Mutations in a minibinder against peptide deformylase

The target is peptide deformylase: MAILNILEFPDPRLRTIAKPVEVVDDAVRQLIDDMFETMYEAPGIGLAATQVNVHKRIVVMDLSEDKSEPRVFINPEFEPLTEDMDQYQEGCLSVPGFYENVDRPQKVRIKALDRDGNPFEEVAEGLLAVCIQHECDHLNGKLFVDYLSTLKRDRIRKKLEKQHRQQA

The starting binder is: GVEELIERARSDDPREELRRLAEIAGRYLEEGREEEFREVAEYMLERFPRFLRILASEGAASPSDKRFIKVIERLKEEYGI

Computed backbone of the complex, before any changes:
């Protein structure tokens, strides 16, 4: 399994719209395994393929403390089930060093394929609801900073651009 | 007591629970209550070793998080997280 390179805001490749996976084959499963290792090593709780410059609609996630609950969402879609919003302080492997409050629907219905290509449906609340919406945004070229004021987003952009120049 | 404050900090969101625990630990540090600080710190490390490292690796970008930063820096220094 390989550690993949995680793209960082404001890299324009993070704005790419991911394409559906047509066939869930061994190459897709190998990518999923690489994505899990990348997420765990970073470390993080969720990762979308867009973040590793692969433009397929694939999300991996593990919300457990002991890495015992790996989750795979292929071609995920979600539908808000309520107008009620929860506020969570979100961070992102593609926006390192920043946490900001974002409001999202507190309950959603998820539809996706699992690692074997079988469809499943789940009603999500709490951290799962936040994470699936966050990760699906990545597949549509959207980042959590897009929910912030223009002023906050520009400050984050400038800090990360400065950081990247110093690393180069 | 420390146990009662830890119980009140519980949350379904482990990052929010850790933030609340860090607030408790930070107050103990400011008060010079080192033993109570370590009791909370060791609970955090035992219950949330993965999420604590996630928060520590992401760092704090906001000046309003000064207490949280001090706790994280102290945990890195004393416990090597």
């Amino acid at each position: 399994m390989a550690i993949l390179n995680i793209l960082e805001f404001p890299d324009p490749r993070l704005r790419t719209i991911a394409k559906p996976v047509e066939v869930v084959d061994d190459a897709v499963r190998q990518l999923i395994d690489d994505m899990f290792e990348t997420m765990y090593e970073a470390p993080g709780i969720g990762l979308a393929a867009t973040q590793v410059n692969v433009h397929k609609r694939i999300v991996v996630m593990d919300l457990s403390e002991d890495k015992s609950e790996p989750r795979v969402f292929i071609n995920p879609e979600f539908e808000p089930l309520t107008e009620d919003m929860d506020q969570y302080q979100e961070g992102c492997l593609s926006v390192p060093g920043f946490y900001e409050n974002v409001d999202r629907p507190q309950k959603v219905r998820i539809k996706a394929l699992d690692r074997d290509g079988n469809p499943f449906e789940e009603v999500a609340e709490g951290l799962l609801a936040v994470c699936i919406q966050h990760e699906c945004d990545h597949l549509n070229g959207k980042l959590f900073v897009d929910y912030l004021s223009t002023l906050k987003r520009d400050r984050i952009r400038k800090k990360l651009e400065k950081q990247h120049r110093q690393q180069a | 007591g420390v146990e009662e404050l830890i119980e009140r900090a519980r949350s379904d969101d482990p990052r929010e629970e850790l933030r609340r625990l860090a607030e408790i630990a930070g107050r103990y540090l400011e008060e010079g209550r080192e033993e109570e600080f370590r009791e909370v710190a060791e609970y955090m490390l035992e219950r949330f070793p993965r999420f604590l490292r996630i928060l520590a690796s992401e760092g704090a970008a906001s000046p309003s998080d000064k207490r949280f930063i001090k706790v994280i820096e102290r945990l890195k220094e004393e416990y090597g997280i």

Every structure and outcome described here is a computed prediction, and none has been measured.

The first candidate changes binder phenylalanine 51 to leucine, and predicted affinity is about the same. The ring lies against the target's Ile45, Leu63 and Glu65. Leucine keeps only the packing and main-chain hydrogen bond with Glu65, and binder Ala61 also leaves target Phe98. The ring's extra reach seems to add little here. The starting design remains the parent, the best design so far and the basis for the next mutation.

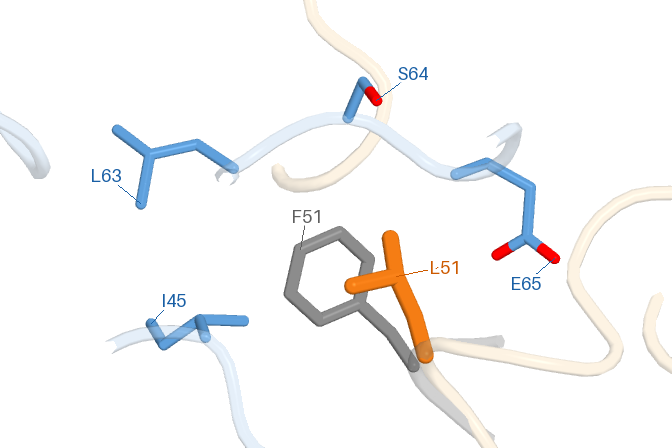
Phenylalanine 51 to leucine, with the old side chain gray, the new one orange, and target Ile45, Leu63, Ser64 and Glu65 blue. The close-ups each come from a single predicted structure, whose polar contacts are dashed; the text follows the consensus of the predictions, so the two can differ.

With glutamate 58 to glycine, the binder is predicted to bind more tightly. This loop glutamate has a backbone hydrogen bond with target Gly97, and both bonds to and rests on Tyr99. With glycine the binder shifts, and the backbone at 58 pairs with target Cys92 instead. Binder Ala61 moves from target Phe98 to Glu90, and binder Ser62 pairs with the backbone of target Gln89, which binder Arg15 releases. Glycine's flexibility probably lets the loop and the following strand settle against the target's main chain. This candidate becomes the parent.

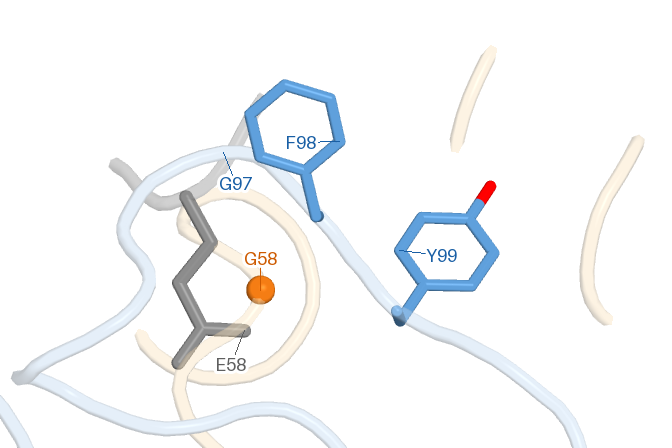
Glutamate 58 to glycine, beside target Gly97, Phe98 and Tyr99.

Combining arginine 50 to serine with proline 63 to phenylalanine gives a binder predicted to bind far worse. From helix 4, the arginine lies against target Tyr40, Glu65 and Lys67 and hydrogen-bonds to the backbone of Gly44, Asp62 and Ser64, while the proline only grazes target Tyr88 and Gln89. The variant cannot be placed reliably on the target. Losing arginine is the likelier cause, although the pair does not separate the effects.

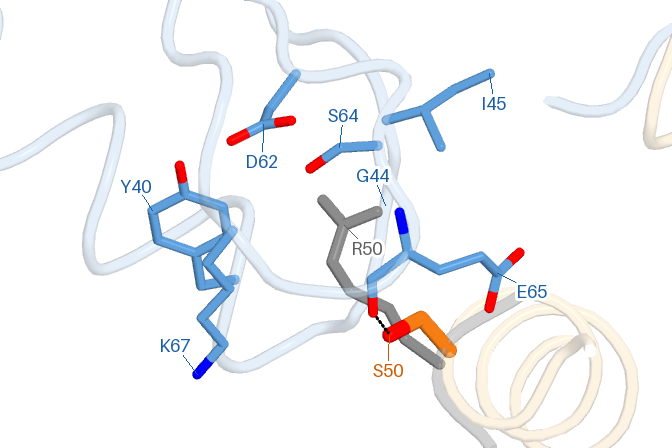
Arginine 50 to serine, among target Tyr40, Gly44, Asp62, Ser64, Glu65 and Lys67.

Next comes arginine 50 to lysine on its own, and predicted affinity decreases sharply. No convincing complex emerges, even though the positive charge is kept. Lysine's amine presumably cannot replace the flat guanidinium group, which donates hydrogen bonds in several directions to the target's backbone.

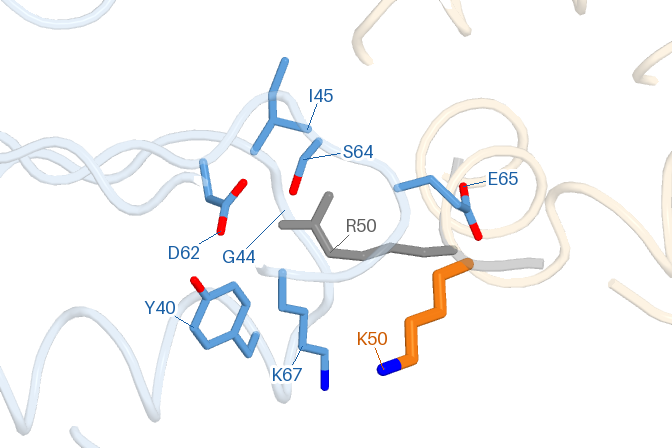
Arginine 50 to lysine, overlaid on the parent's pose near target Gly44, Asp62 and Ser64.

Changing proline 63 to valine, in the binder's strand, leaves predicted binding essentially level. Valine has the amide hydrogen that proline lacks, and in place of a glancing contact it pairs with the backbone of target Gln89 and rests against Tyr99. The contacts do not explain why this brings no gain, and the parent keeps proline.

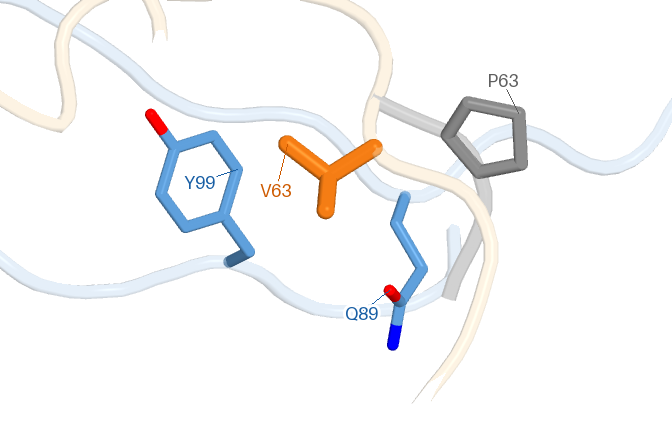
Proline 63 to valine near target Gln89 and Tyr99, with the parent overlaid on the new pose.

The candidate with arginine 50 to histidine is predicted to bind more weakly. Histidine retains the main-chain bond to target Glu65 and the packing against Glu65 and Lys67, but loses Tyr40 and the bonds to Gly44, Asp62 and Ser64, probably because it is too short. A new backbone bond between binder Gly59 and target Ile45 apparently does not make up the difference.

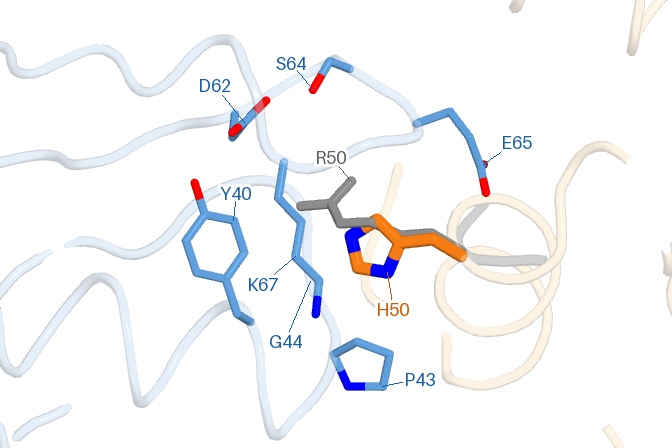
Arginine 50 to histidine, with target Tyr40, Gly44, Asp62, Ser64, Glu65 and Lys67.

Mutating arginine 50 to glutamate causes a large decrease in predicted affinity, with no dependable bound arrangement. A carboxylate cannot donate hydrogen bonds to backbone carbonyls, and its charge is likely to be unwelcome near the target's Asp62 and Glu65.

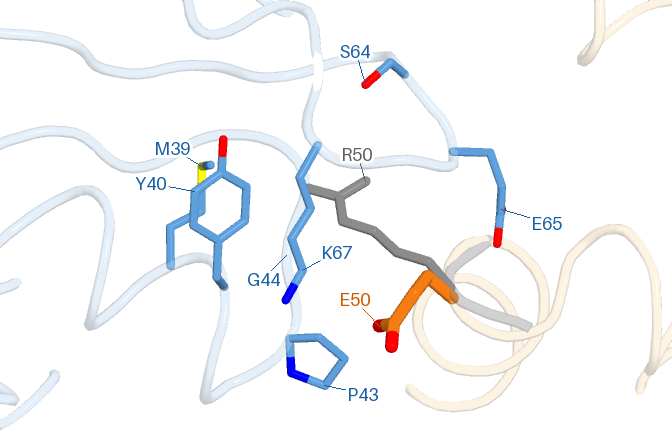
Arginine 50 to glutamate, overlaid on the parent's pose near target Tyr40, Gly44, Ser64 and Glu65.

When arginine 15 to glutamate accompanies arginine 50 to methionine, the binder is predicted to bind much more weakly. In the parent, Arg15 on helix 2 bonds to the backbone of target Leu63 and leans on Leu127. Glutamate reverses that charge, while methionine offers length at 50 without any side-chain donors. The variant's position on the target is uncertain, and either mutation could contribute.

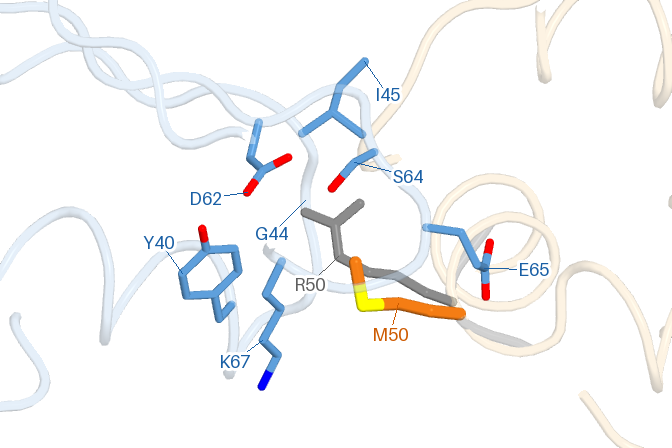
Arginine 50 to methionine, among target Tyr40, Gly44, Asp62, Ser64 and Glu65.

Serine 64 to alanine makes little difference to predicted affinity. The binder's loop serine hydrogen-bonds to target Gln87 and Asn101, whereas alanine only brushes that area, and binder Gly59 gains a backbone bond with target Ile45. Either the hydroxyl is worth little or the new bond offsets its loss. The parent is unchanged.

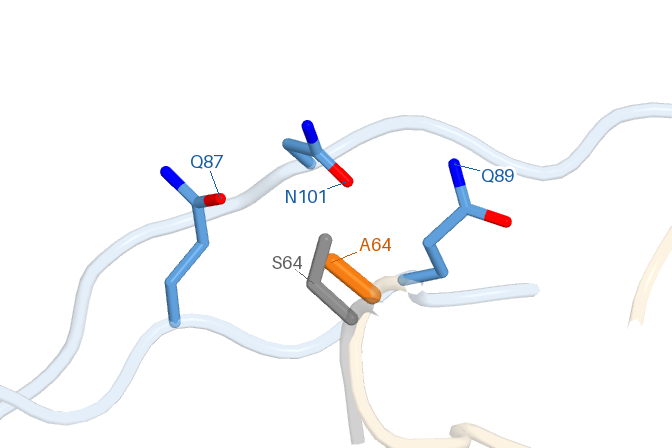
Serine 64 to alanine, beside target Gln87, Gln89 and Asn101.

With glycine 58 to leucine, the candidate is predicted to bind worse. The binder shifts, and the backbone at 58 trades target Cys92 for Gly97 and Phe98. Binder Phe51, Ala61 and Ser62 lose their contacts with target Ser64, Glu90 and Gln89, respectively. In exchange, binder Arg15 and Arg19 bond to target Gln89 and binder Leu55 meets target Tyr99. This partly resembles the starting arrangement, suggesting that a side chain at 58 keeps the loop away from Cys92.

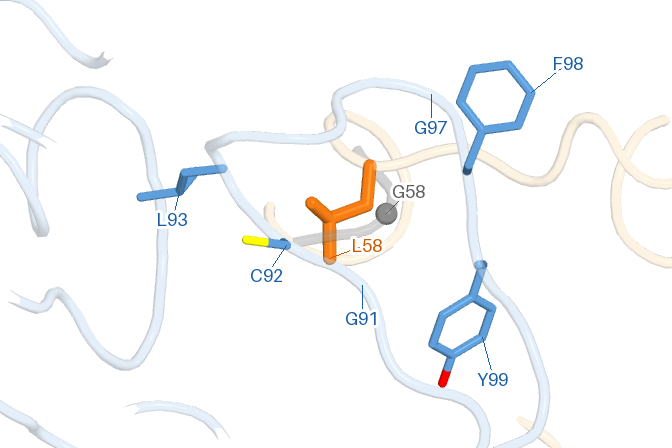
Glycine 58 to leucine, with target Gly91, Cys92, Leu93, Gly97, Phe98 and Tyr99.

After isoleucine 54 to asparagine, predicted affinity decreases steeply. The isoleucine projects from helix 4 onto target Pro43, Gly44 and Ile45, and with asparagine no trustworthy complex is modelled. A polar amide is probably a poor cover for this largely nonpolar patch, since it would shed water for little return.

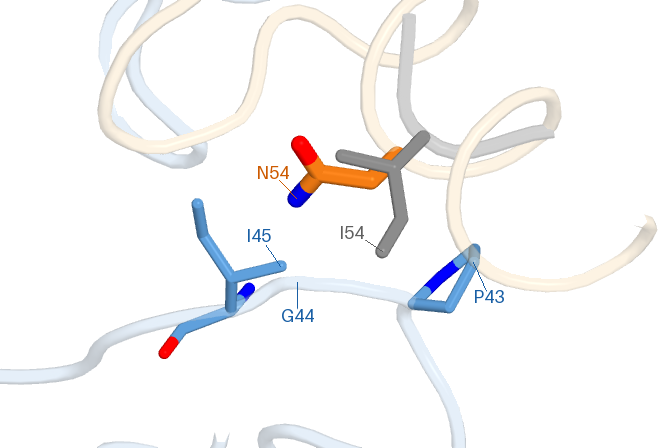
Isoleucine 54 to asparagine, beside target Pro43, Gly44 and Ile45.

The binder carrying serine 64 to histidine is predicted to bind about as well as the parent. Histidine gives up the bonds to target Gln87 and Asn101 and finds no lasting partner, which supports the idea that the hydroxyl is dispensable. The mutation is not kept.

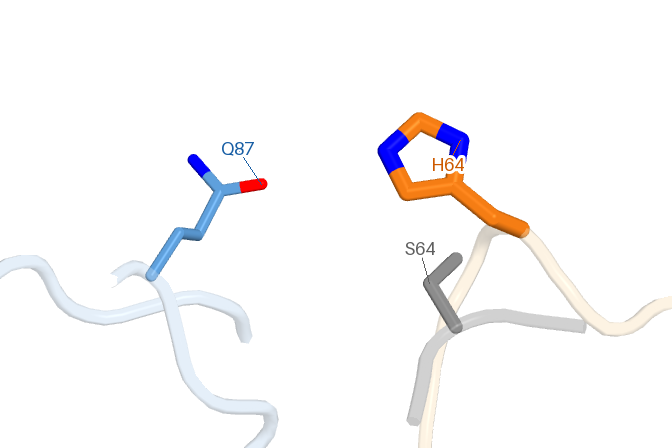
Serine 64 to histidine near target Gln87, with the parent overlaid on the new pose.

On changing isoleucine 69 to arginine, in the binder's helix 5, predicted affinity increases. Isoleucine simply rests against target Gln89, whereas arginine hydrogen-bonds to it and lies against Tyr99. A long side chain with a donor at its tip seems well matched to this pairing of an amide and an aromatic ring. Arg69 joins Gly58 in the new parent.

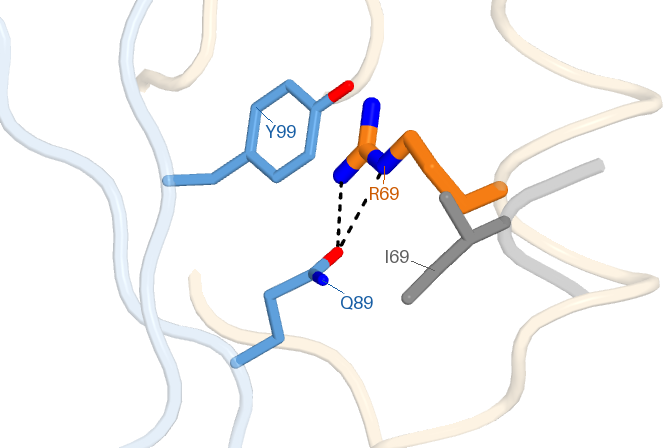
Isoleucine 69 to arginine, with target Gln89 and Tyr99.

Arginine 53 to phenylalanine together with arginine 69 to tyrosine yields a candidate predicted to bind far more weakly. Binder Arg53 sits against target Pro43, which phenylalanine hardly reaches. Tyrosine at 69 loses the hold on target Gln89 and Tyr99, although the backbone of binder Leu55 gains a bond to Tyr99. Both mutated sites lose contact, so the cost cannot be assigned to either alone.

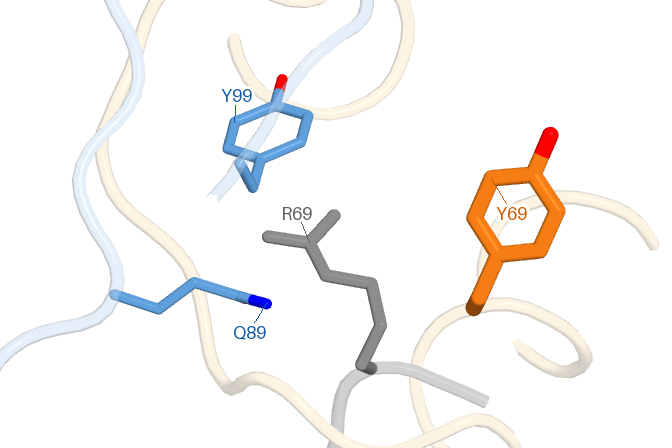
Arginine 69 to tyrosine, with target Gln89 and Tyr99.

Alanine 60 to glycine together with serine 64 to alanine yields a candidate predicted to bind far more tightly. Binder residue 60 exchanges packing against target Ile45 for a backbone pairing with Gly91. Residue 64 drops its bond to target Asn101, and instead rests on Gln87 and pairs with its backbone, while binder Ala61 leaves target Tyr88. The gain plausibly comes from more extensive main-chain pairing along this edge of the target. Ala64 alone was neutral in an earlier parent, but Gly60 is never tested alone, so the credit stays with the pair. Both are carried forward.

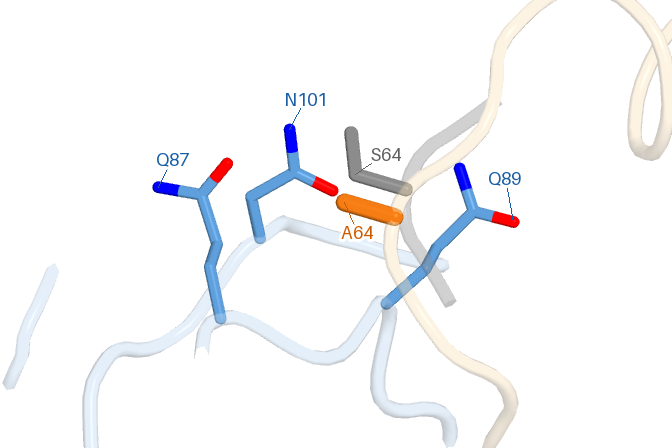
Serine 64 to alanine, shown with target Gln87, Gln89 and Asn101.

With phenylalanine 48 to threonine and glycine 58 to serine, predicted affinity decreases greatly. Threonine scarcely reaches target Glu65, on which the ring had rested, and serine leaves target Cys92 to bond and pack with Tyr99. The binder shifts, its Phe51 and Ile54 losing target Ser64 and Ile45, and its Arg15 moving from target Leu63 back to Gln89. Binder Asp13 and Pro49 pick up target Tyr88 and Glu65. The loss of Cys92 echoes the leucine variant, though the mutation at 48 may share the blame.

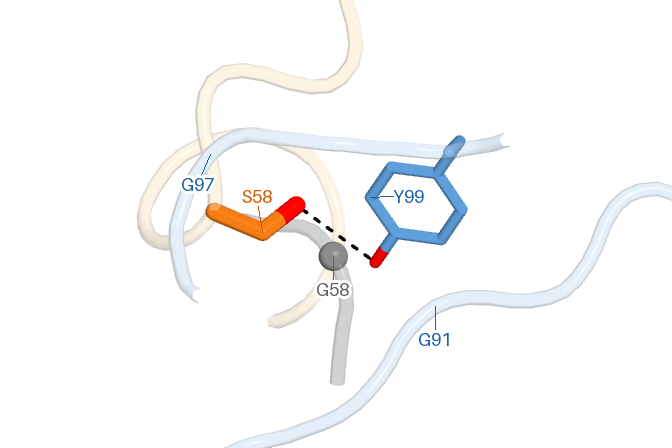
Glycine 58 to serine, beside target Gly91, Gly97 and Tyr99.

Arginine 50 to lysine, now made in the current parent, gives a binder predicted to bind far worse. Again there is no reliable placement on the target. The contacts gained elsewhere apparently cannot replace arginine's bonds to the backbone of target Gly44, Asp62 and Ser64.

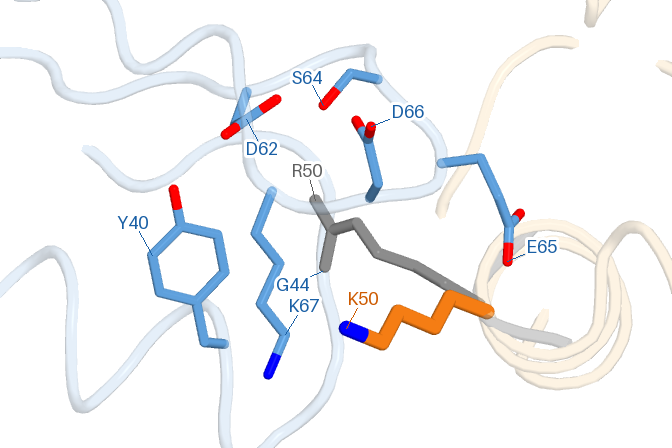
Arginine 50 to lysine, overlaid on the parent's pose near target Tyr40, Gly44, Asp62, Ser64 and Glu65.

The best design overall carries glutamate 58 to glycine, alanine 60 to glycine, serine 64 to alanine and isoleucine 69 to arginine. It is predicted to bind far more tightly than the start, and its interface is modelled with confidence.

Its sequence is: GVEELIERARSDDPREELRRLAEIAGRYLEEGREEEFREVAEYMLERFPRFLRILASGGGASPADKRFRKVIERLKEEYGI

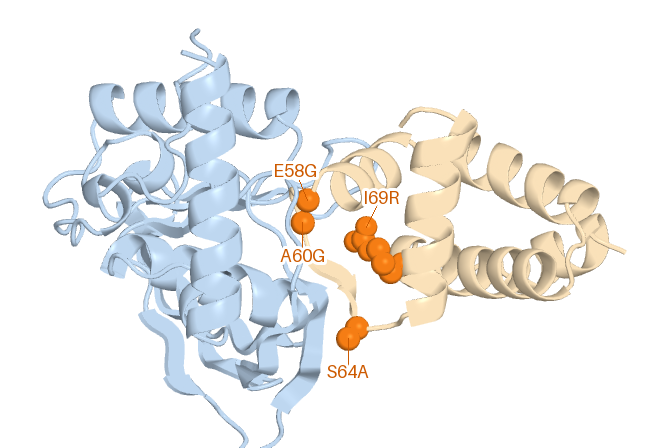
The whole final complex, with the target pale blue, the binder pale orange and the side chains that differ from the start as orange spheres.

The predictions favor a binder that engages this target's backbone in two regions. In the first, helix 4 needs arginine at 50, bonding to the main chain of target Gly44, Asp62 and Ser64, and a nonpolar side chain such as isoleucine at 54 over target Pro43 to Ile45. In the second, the binder's loop and strand follow the target from Cys92 to Gln87, with binder Gly58, Gly60, Ser62 and Ala64 pairing with the backbones of Cys92, Gly91, Gln89 and Gln87, respectively. Glycine is favored at 58, as is glycine at 60 combined with alanine at 64. Arginine at 69 adds a hold on target Gln89 and Tyr99.

The changes to avoid, by these predictions, are replacing binder Arg50, even with lysine, putting a polar residue such as asparagine at 54, and adding a side chain at 58. Binder Arg15, Phe48 and Arg53 are prudent to keep, though they were changed only in pairs. Leucine at 51, valine at 63 and histidine at 64 are tolerated in the parents where they were tried, but bring no predicted gain.